Biochemist: We have a nanobody against a bacterial AB hydrolase-1 domain-containing protein.

Target: MVETRILTPRGVTLAGTFVSPVDSVDAAVLFSHSFLADRHSAEHFDRLARQYRAAGYATLEFDYSGHGQSGDEIITLDAEVEDLRAASGWLADQGYSRQIVHAHSFGASVALTARPKAVLTYILSSPRIGPMSVDWRQIFSEDQLADLEQIGATTIPDDSASMRRQFTISKQTLADLSMGDANKLLAGLDKPTLIIHDATDAEFGLLEMTQEAFPLLPNGSRVEVAQDAFFGESINVEALDAPSLEWVRRWVPVVRGR

Starting nanobody: EVQLVESGGGVVQPGGSLRLSCVASRIPFRLSNMAWYRQTPGNQRDWLATILISGETNYADSVKGRFTVSRDNAKNTVYLQMNSLRPEDTALYYCRDYDRGYWGQGTLVTVSS

The predicted pose of the binder on its target:
Amino acid sequence: MVETRILTPRGVTLAGTFVSPVDSVDAAVLFSHSFLADRHSAEHFDRLARQYRAAGYATLEFDYSGHGQSGDEIITLDAEVEDLRAASGWLADQGYSRQIVHAHSFGASVALTARPKAVLTYILSSPRIGPMSVDWRQIFSEDQLADLEQIGATTIPDDSASMRRQFTISKQTLADLSMGDANKLLAGLDKPTLIIHDATDAEFGLLEMTQEAFPLLPNGSRVEVAQDAFFGESINVEALDAPSLEWVRRWVPVVRGR
Amino acid sequence: EVQLVESGGGVVQPGGSLRLSCVASRIPFRLSNMAWYRQTPGNQRDWLATILISGETNYADSVKGRFTVSRDNAKNTVYLQMNSLRPEDTALYYCRDYDRGYWGQGTLVTVSS
């Protein structure tokens, strides 16, 4: 595994892990993690990356600005869009011009907004492609609310094993999380897209959002509902990840060397 | 290190009540959608109740009207108030951080006459 660093147009350095199978040529999977997560997505992405590499795809797992081991910054949709585009550009510079984005949750909103030029297909797990009503005054402490008013930012403890102790957010961060619009996110999308929900997503209203949004997806797009959860102990991880592997083989088949 | 620690389980007679607590540490609790599940031996975990960051709640039909989920963001705690308990409610009860995928280790509830 190769630790890599990707410089963004804003001057923030992104930290990532790039792995290229010996016989890979030009096809890579680029992961897009969710809000307050990291490149590993609680090992969910590490598992997928191993399987994609066994199938002949290179993989890039990276931390968004303000997450994991990447440079510190206030977390916003706009910053993450630039980050994903920078990561895609970095892959293209390494010769990987045929890219898949595999995005989770809010990372799907980032991917659908960014639409990097090299991306041929999207896999979206538990995407948030609809609005969510959020009253931030009911969520934060009085001290955090005062910081938002006085400084324009507040902090949240980092729950990962990383050296980062806190995430920094603003009112814009909260607006980005809550103001989803399926029509805007999916407008003009012409790449086939796989949406995968896990067994627990229905209890959080995500299936209804996907059902409403599905007519907006381009031809060839599919929705799958797994019988297990993406996170935690799972008995049959191969069955859980099989739809993603079948999808990439169909839409971005690898070209192997002789 | 991340922990979700359930407590408040125990032995109770049918018709009784228990209040479960789940204390979270080292997660962004205020921005986490939380849920309760239960599991009997040899079965998958069954979803019981969800409480969103907005405060909105949802319940499985089997517990609707008997169980109430709530949260206290100042204490990083989610609660499950269980009333009118039945022998069928005997299980290991888990809380979950949906957004990060974490599970607690569970607290045992036994409903027996």
């Amino acid at each position: 595994m190769v630790e890599t660093r990707i410089l963004t147009p804003r001057g923030v350095t992104l930290a990532g892990t790039f792995v290229s199978p010996v016989d890979s040529v030009d096809a890579a999977v680029l992961f897009s993690h969710s809000f307050l997560a990291d490149r590993h997505s609680a090992e969910h992405f590490d598992r997928l990356a191993r399987q994609y590499r066994a199938a002949g795809y290179a993989t890039l797992e990276f931390d968004y600005s303000g997450h994991g081991q990447s440079g510190d910054e206030i977390i916003t949709l706009d910053a993450e869009v630039e980050d994903l585009r920078a990561a895609s550009g970095w892959l293209a510079d390494q010769g990987y011009s045929r890219q898949i984005v595999h995005a989770h949750s809010f990372g799907a909103s980032v991917a659908l907004t960014a639409r990097p030029k090299a991306v041929l297909t999207y896999i979206l797990s538990s995407p948030r492609i609809g609005p969510m009503s959020v009253d931030w005054r009911q969520i934060f402490s009085e001290d955090q609310l005062a910081d938002l008013e006085q400084i324009g930012a507040t902090t949240i403890p980092d729950d990962s094993a990383s050296m980062r102790r806190q995430f920094t957010i603003s009112k814009q961060t909260l607006a980005d999380l809550s103001m989803g619009d399926a029509n805007k996110l999916l407008a003009g999308l012409d790449k086939p897209t796989l949406i995968i929900h896990d067994a627990t997503d229905a209890e959080f209203g995500l299936l209804e959002m996907t059902q409403e949004a599905f007519p907006l997806l381009p031809n060839g797009s599919r929705v799958e509902v797994a019988q297990d959860a993406f996170f935690g102990e799972s008995i049959n991880v191969e069955a859980l990840d099989a739809p993603s592997l079948e999808w990439v083989r169909r839409w971005v088949p690898v070209v192997r060397g002789r | 290190e991340v922990q979700l620690v359930e407590s408040g389980g125990g032995v109770v007679q049918p018709g009784g009540s228990l209040r479960l607590s789940c204390v979270a540490s080292r997660i962004p609790f205020r921005l986490s959608n939380m849920a309760w599940y239960r599991q009997t031996p040899g079965n998958q975990r069954d979803w019981l109740a969800t409480i969103l960051i907005s405060g909105e709640t949802n319940y499985a039909d089997s517990v609707k009207g008997r169980f109430t989920v709530s949260r206290d963001n100042a204490k990083n705690t989610v609660y499950l108030q269980m009333n009118s308990l039945r022998p069928e409610d005997t299980a290991l009860y888990y809380c979950r951080d949906y957004d990060r995928g974490y599970w607690g280790q569970g607290t045992l509830v036994t409903v027996s006459s």

Numbering each chain sequentially, without an antibody scheme, how does it sit?

Structural biologist: Its CDR1 lies against target Leu36, Phe140 and Asp159, CDR2 meets target Val134 and Phe204, and CDR3 hydrogen-bonds to target Thr200 and Asp201. All structures and outcomes here are model predictions, untested by experiment.

Biochemist: Is p.Ile53Leu with p.Arg96Leu and p.Tyr98His harmful or helpful?

Structural biologist: Helpful, by prediction, so this candidate becomes the incumbent, the design we build on. In CDR2, Leu53 keeps target Val134 and adds Ile139. In CDR3, Leu96 replaces a hydrogen bond to target Thr200 with packing, while the compact His98 bonds to both Thr200 and Asp201. No single mutation can take the credit.

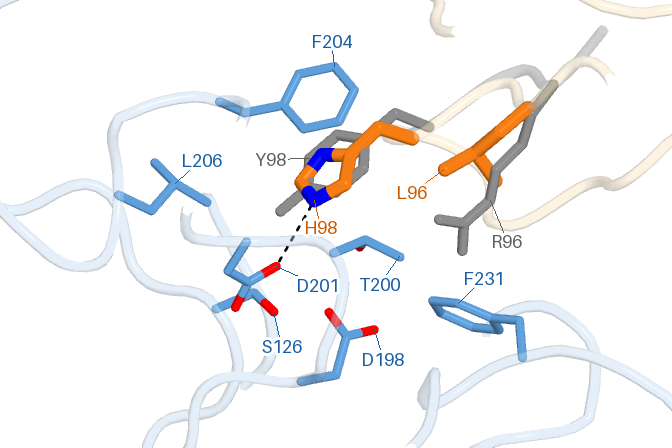
The mutations p.Tyr98His and p.Arg96Leu, old side chains gray and new orange, near target Thr200, Asp201 and Phe204 in blue. The close-ups each come from a single predicted structure, whose polar contacts are dashed; the discussion ignores those that don't recur across predictions.

Biochemist: Do p.Arg26Leu, p.Ala35Pro and p.Ser54Thr make it a weaker binder?

Structural biologist: Yes, predicted to be much weaker. Each position keeps its target neighbour, respectively Asp159, Phe204 and, marginally, Ser133. But the pose shifts, and binder Thr50 loses its hydrogen bond to the target's Glu203 backbone. Proline may strain the nanobody's fold.

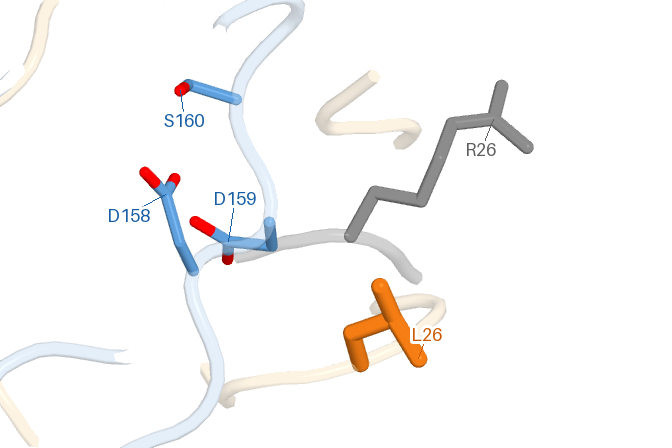
The mutation p.Arg26Leu beside target Asp158, Asp159 and Ser160.

Biochemist: How do p.Leu31Phe, p.His98Tyr and p.Gly101Glu alter recognition?

Structural biologist: Predicted recognition worsens sharply. In the incumbent, Leu31 meets target Trp136, Phe140 and Ile156, His98 makes its hydrogen bonds, and Gly101 grazes target Phe231. This candidate cannot be placed reliably, so there are no new contacts to interpret.

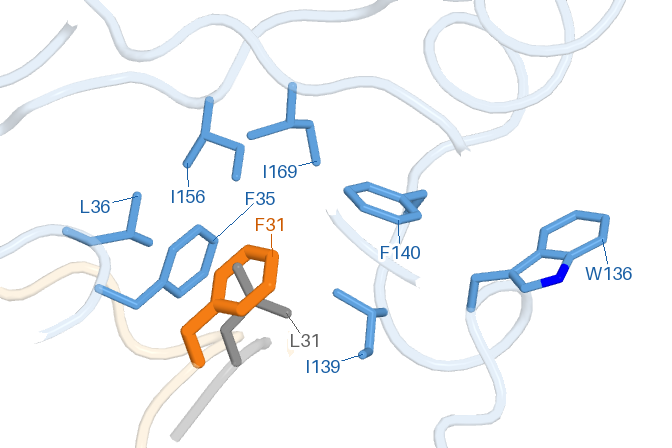
The mutation p.Leu31Phe among target Trp136, Phe140 and Ile156.

Biochemist: Does combining p.Asn33Ile, p.His98Trp and p.Gly101Glu harm or help?

Structural biologist: It harms greatly in the model, again leaving the pose uncertain. Binder Asn33 and His98 both adjoin target Phe204, where larger groups may not fit. Both unplaced candidates replace His98 and introduce Glu101, so either change could be responsible.

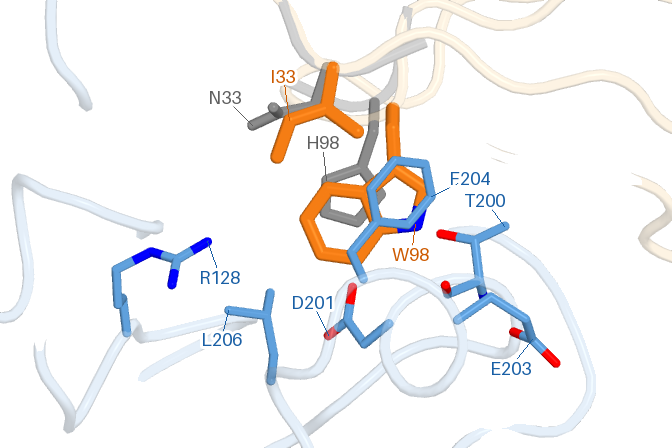
The mutations p.His98Trp and p.Asn33Ile, overlaid on the incumbent's pose, near target Asp201 and Phe204.

Biochemist: Might p.Met34Ile alone weaken binding?

Structural biologist: Yes, weaker binding is expected. Either side chain at this CDR1 position only brushes target Phe204. Elsewhere, binder Pro28 trades target Leu36 for Ile156, and binder Leu53 trades target Ile139 for Met132. These exchanges don't clearly explain the decline.

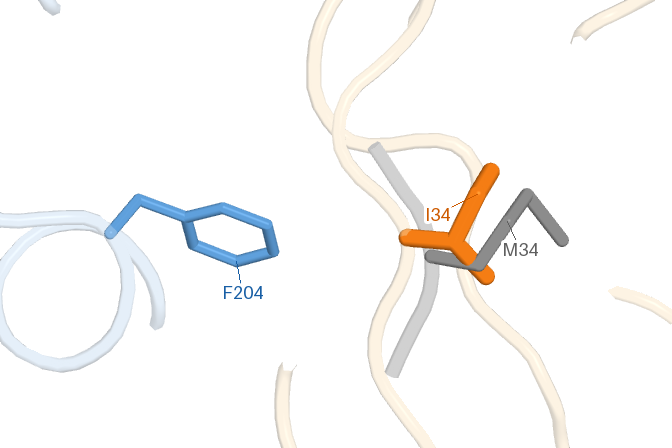
The mutation p.Met34Ile near target Phe204.

Biochemist: What happens to recognition with p.Ile27Thr, p.Leu31Phe and p.Arg100Leu?

Structural biologist: Computed recognition improves, giving a new incumbent. In CDR1, Thr27 gains target Pro157, while Phe31 keeps leucine's partners and adds target Phe35, Leu36 and Ile139. The ring plausibly fills this hydrophobic patch better, though its effect isn't isolated. In CDR3, Leu100 only skims the surface, as arginine does. Binder Leu53 and Ser54 also gain backbone hydrogen bonds to target Asp135 and Ser133.

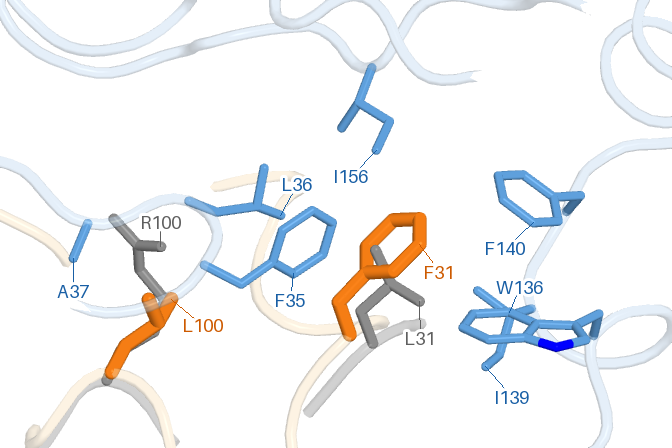
The mutations p.Leu31Phe and p.Arg100Leu with target Phe35, Leu36, Trp136 and Phe140.

Biochemist: Is p.Leu53Lys helpful or harmful?

Structural biologist: Very harmful, the prediction says. Lysine still reaches target Met132, Val134 and Ile139, but those CDR2 backbone bonds disappear. Holding a charge against such a greasy surface is probably costly.

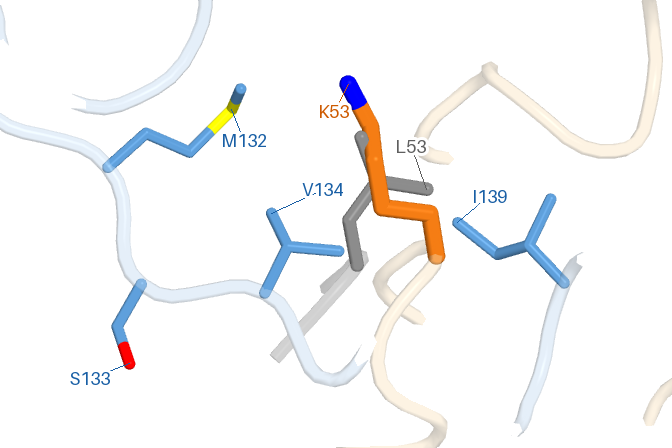
The mutation p.Leu53Lys beside target Met132, Val134 and Ile139.

Biochemist: I wonder whether p.Pro28Leu, p.Leu52Ile and p.Leu53Val give a weaker binder.

Structural biologist: Not weaker, just about equivalent in the model, so the incumbent stays. Binder Leu28 retains target Leu36 and Phe167, while Ile52 loses a faint contact with target Phe204. Val53 keeps target Val134 and Ile139 but not Met132. The same backbone bonds vanish here, suggesting that lysine's trouble is mainly its charge.

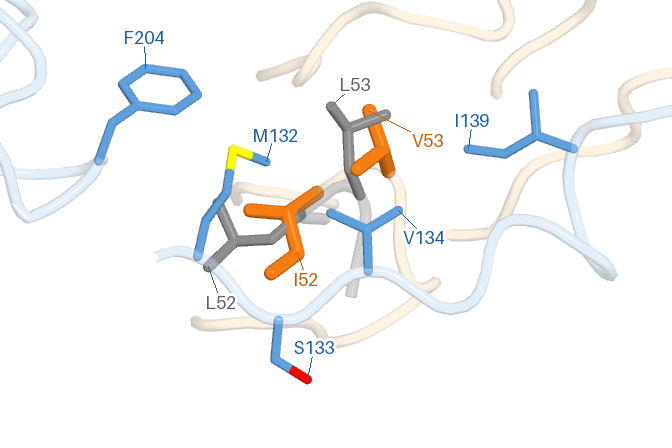
The mutations p.Leu53Val and p.Leu52Ile near target Val134, Ile139 and Phe204.

Biochemist: How does p.Pro28Val change recognition?

Structural biologist: It is predicted to improve, and this candidate becomes the incumbent. Valine touches target Leu36 and Phe167 just as proline does, and binder Leu100 gains target Ala37. Removing proline's constraint may let CDR1 settle, but the contacts explain little.

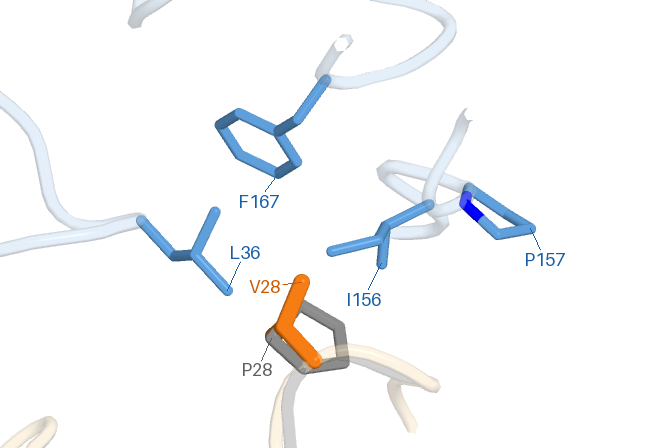
The mutation p.Pro28Val beside target Leu36 and Phe167.

Biochemist: Are p.Asn33Leu, p.Leu52Ile and p.His98Gln harmful or helpful?

Structural biologist: Strongly harmful, as modelled. Binder Leu33 and Gln98 still meet target Phe204, and glutamine preserves the bond to target Asp201. Binder Ile52 slips off Phe204, and Leu100 loses target Leu36. Such modest differences don't account for the drop.

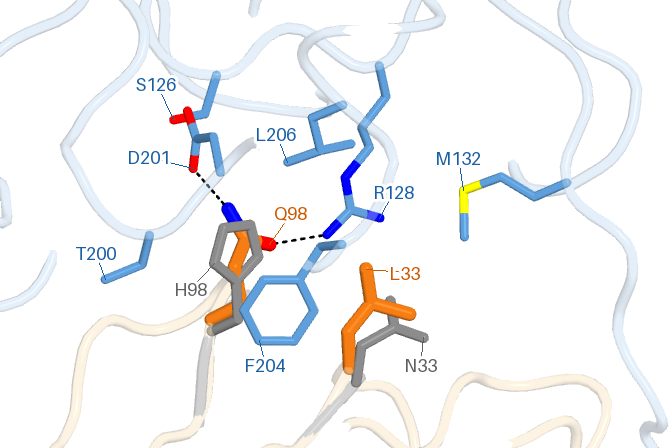
The mutations p.His98Gln and p.Asn33Leu near target Asp201 and Phe204.

Biochemist: Would p.Thr50Ile, p.Leu52Ile and p.Ser54Gly weaken the binder?

Structural biologist: Yes, predicted binding is far weaker. Both CDR2 isoleucines rest against target Phe204, but Ile50 has no hydroxyl to bond to the target's Glu203 backbone. Gly54 lets go of target Ser133 and may loosen the loop.

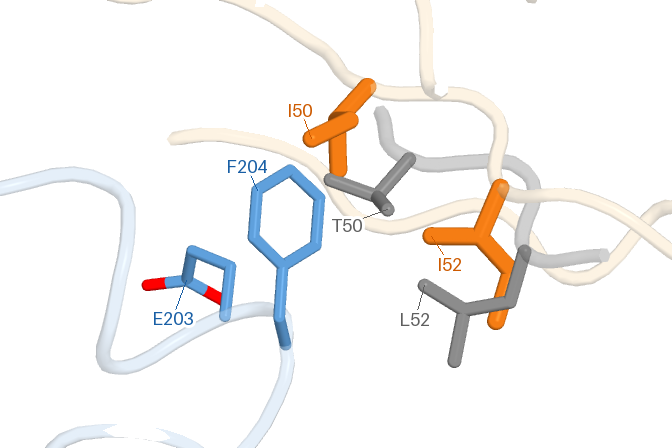
The mutations p.Thr50Ile and p.Leu52Ile beside target Glu203 and Phe204.

Biochemist: How does recognition respond to p.Thr27Ile, p.Leu53Ile and p.His98Tyr?

Structural biologist: It worsens greatly in the prediction. All three restore starting residues. Ile27 keeps target Pro157 but loses threonine's hydrogen bonds to target Asp159, and Ile53 gives up target Ile139 and the Asp135 bond. Tyr98 still bonds to target Asp201, so that bond alone seems insufficient.

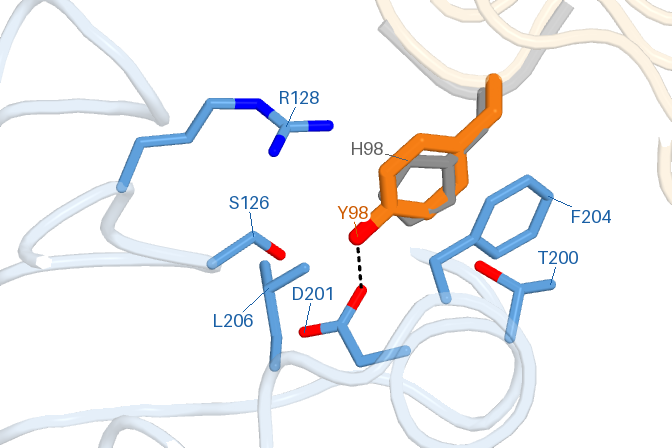
The mutation p.His98Tyr near target Thr200, Asp201 and Phe204.

Biochemist: Do p.Thr27Ile, p.Leu53Arg and p.Tyr102Lys help or harm?

Structural biologist: They are expected to do severe harm. Arg53 leaves leucine's hydrophobic patch and lies near target Arg128, where like charges probably repel. Ile27 again lacks the bonds to target Asp159, and Lys102 in CDR3 scarcely reaches target Ala42, which tyrosine leans against.

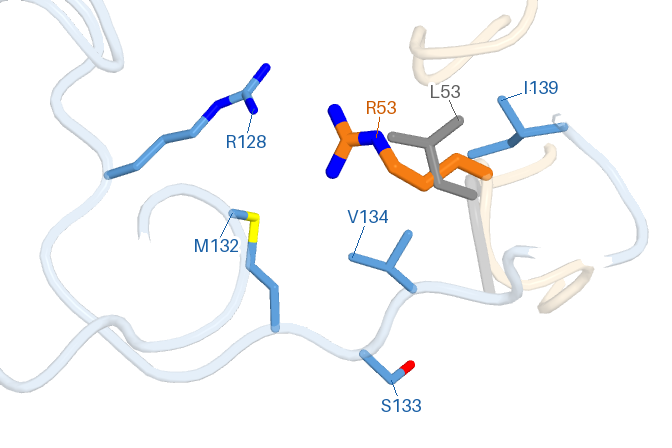
The mutation p.Leu53Arg with target Arg128, Met132 and Val134.

Biochemist: Is binding weaker with p.Arg26Glu, p.Leu53Ser and p.Leu100Pro?

Structural biologist: Yes, much weaker by prediction. Glu26 forfeits arginine's salt bridge to target Asp158 and brings negative charge to an acidic loop. Ser53 exchanges hydrophobic packing for a bond to the target's Ser133 backbone, and Pro100 moves from target Leu36 and Ala37 to Ala42 and Phe231. Any of these could contribute.

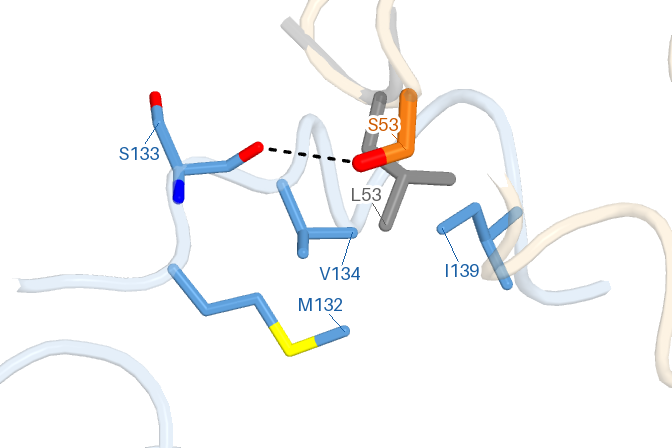
The mutation p.Leu53Ser near target Ser133, Val134 and Ile139.

Biochemist: Which design comes out best overall?

Structural biologist: The incumbent carrying p.Ile27Thr, p.Pro28Val, p.Leu31Phe, p.Ile53Leu, p.Arg96Leu, p.Tyr98His and p.Arg100Leu. It is predicted to be far better than the start, with a confidently modelled interface.

Final nanobody: EVQLVESGGGVVQPGGSLRLSCVASRTVFRFSNMAWYRQTPGNQRDWLATILLSGETNYADSVKGRFTVSRDNAKNTVYLQMNSLRPEDTALYYCLDHDLGYWGQGTLVTVSS

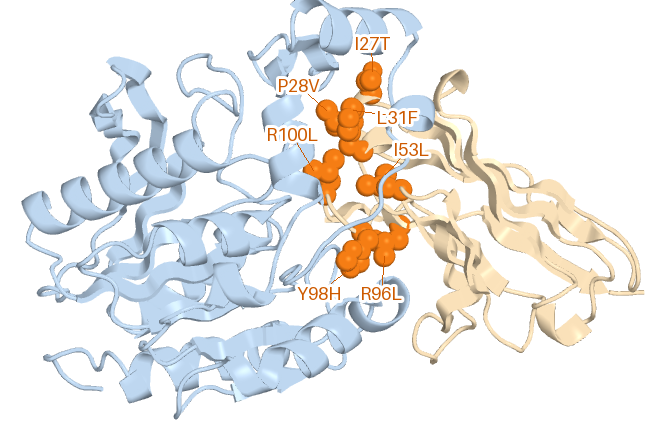
The whole final complex, target pale blue and binder pale orange, with side chains that differ from the start as orange spheres.

Biochemist: What does this target want from a binder?

Structural biologist: The predictions favor hydrophobic side chains on its hydrophobic patches: aromatic Phe31 against target Trp136 and Phe140, Val28 against target Leu36 and Phe167, and aliphatic Leu53 against target Met132, Val134 and Ile139. Binder Leu96 covers target Thr200 and Phe204, and Leu100 covers target Leu36 and Ala37. They also favor polar partners around its acidic residues: binder Arg26, Thr27, His98 and Thr50 for target Asp158, Asp159, Asp201 and the Glu203 backbone, respectively.

Only Val28's benefit is isolated, as are the penalties for binder Lys53 and Ile34. The combined mutations argue, less directly, against other charged or polar residues at binder position 53, against Pro35 or Glu101, and against replacing Arg26, Thr27, Asn33, Thr50 or His98.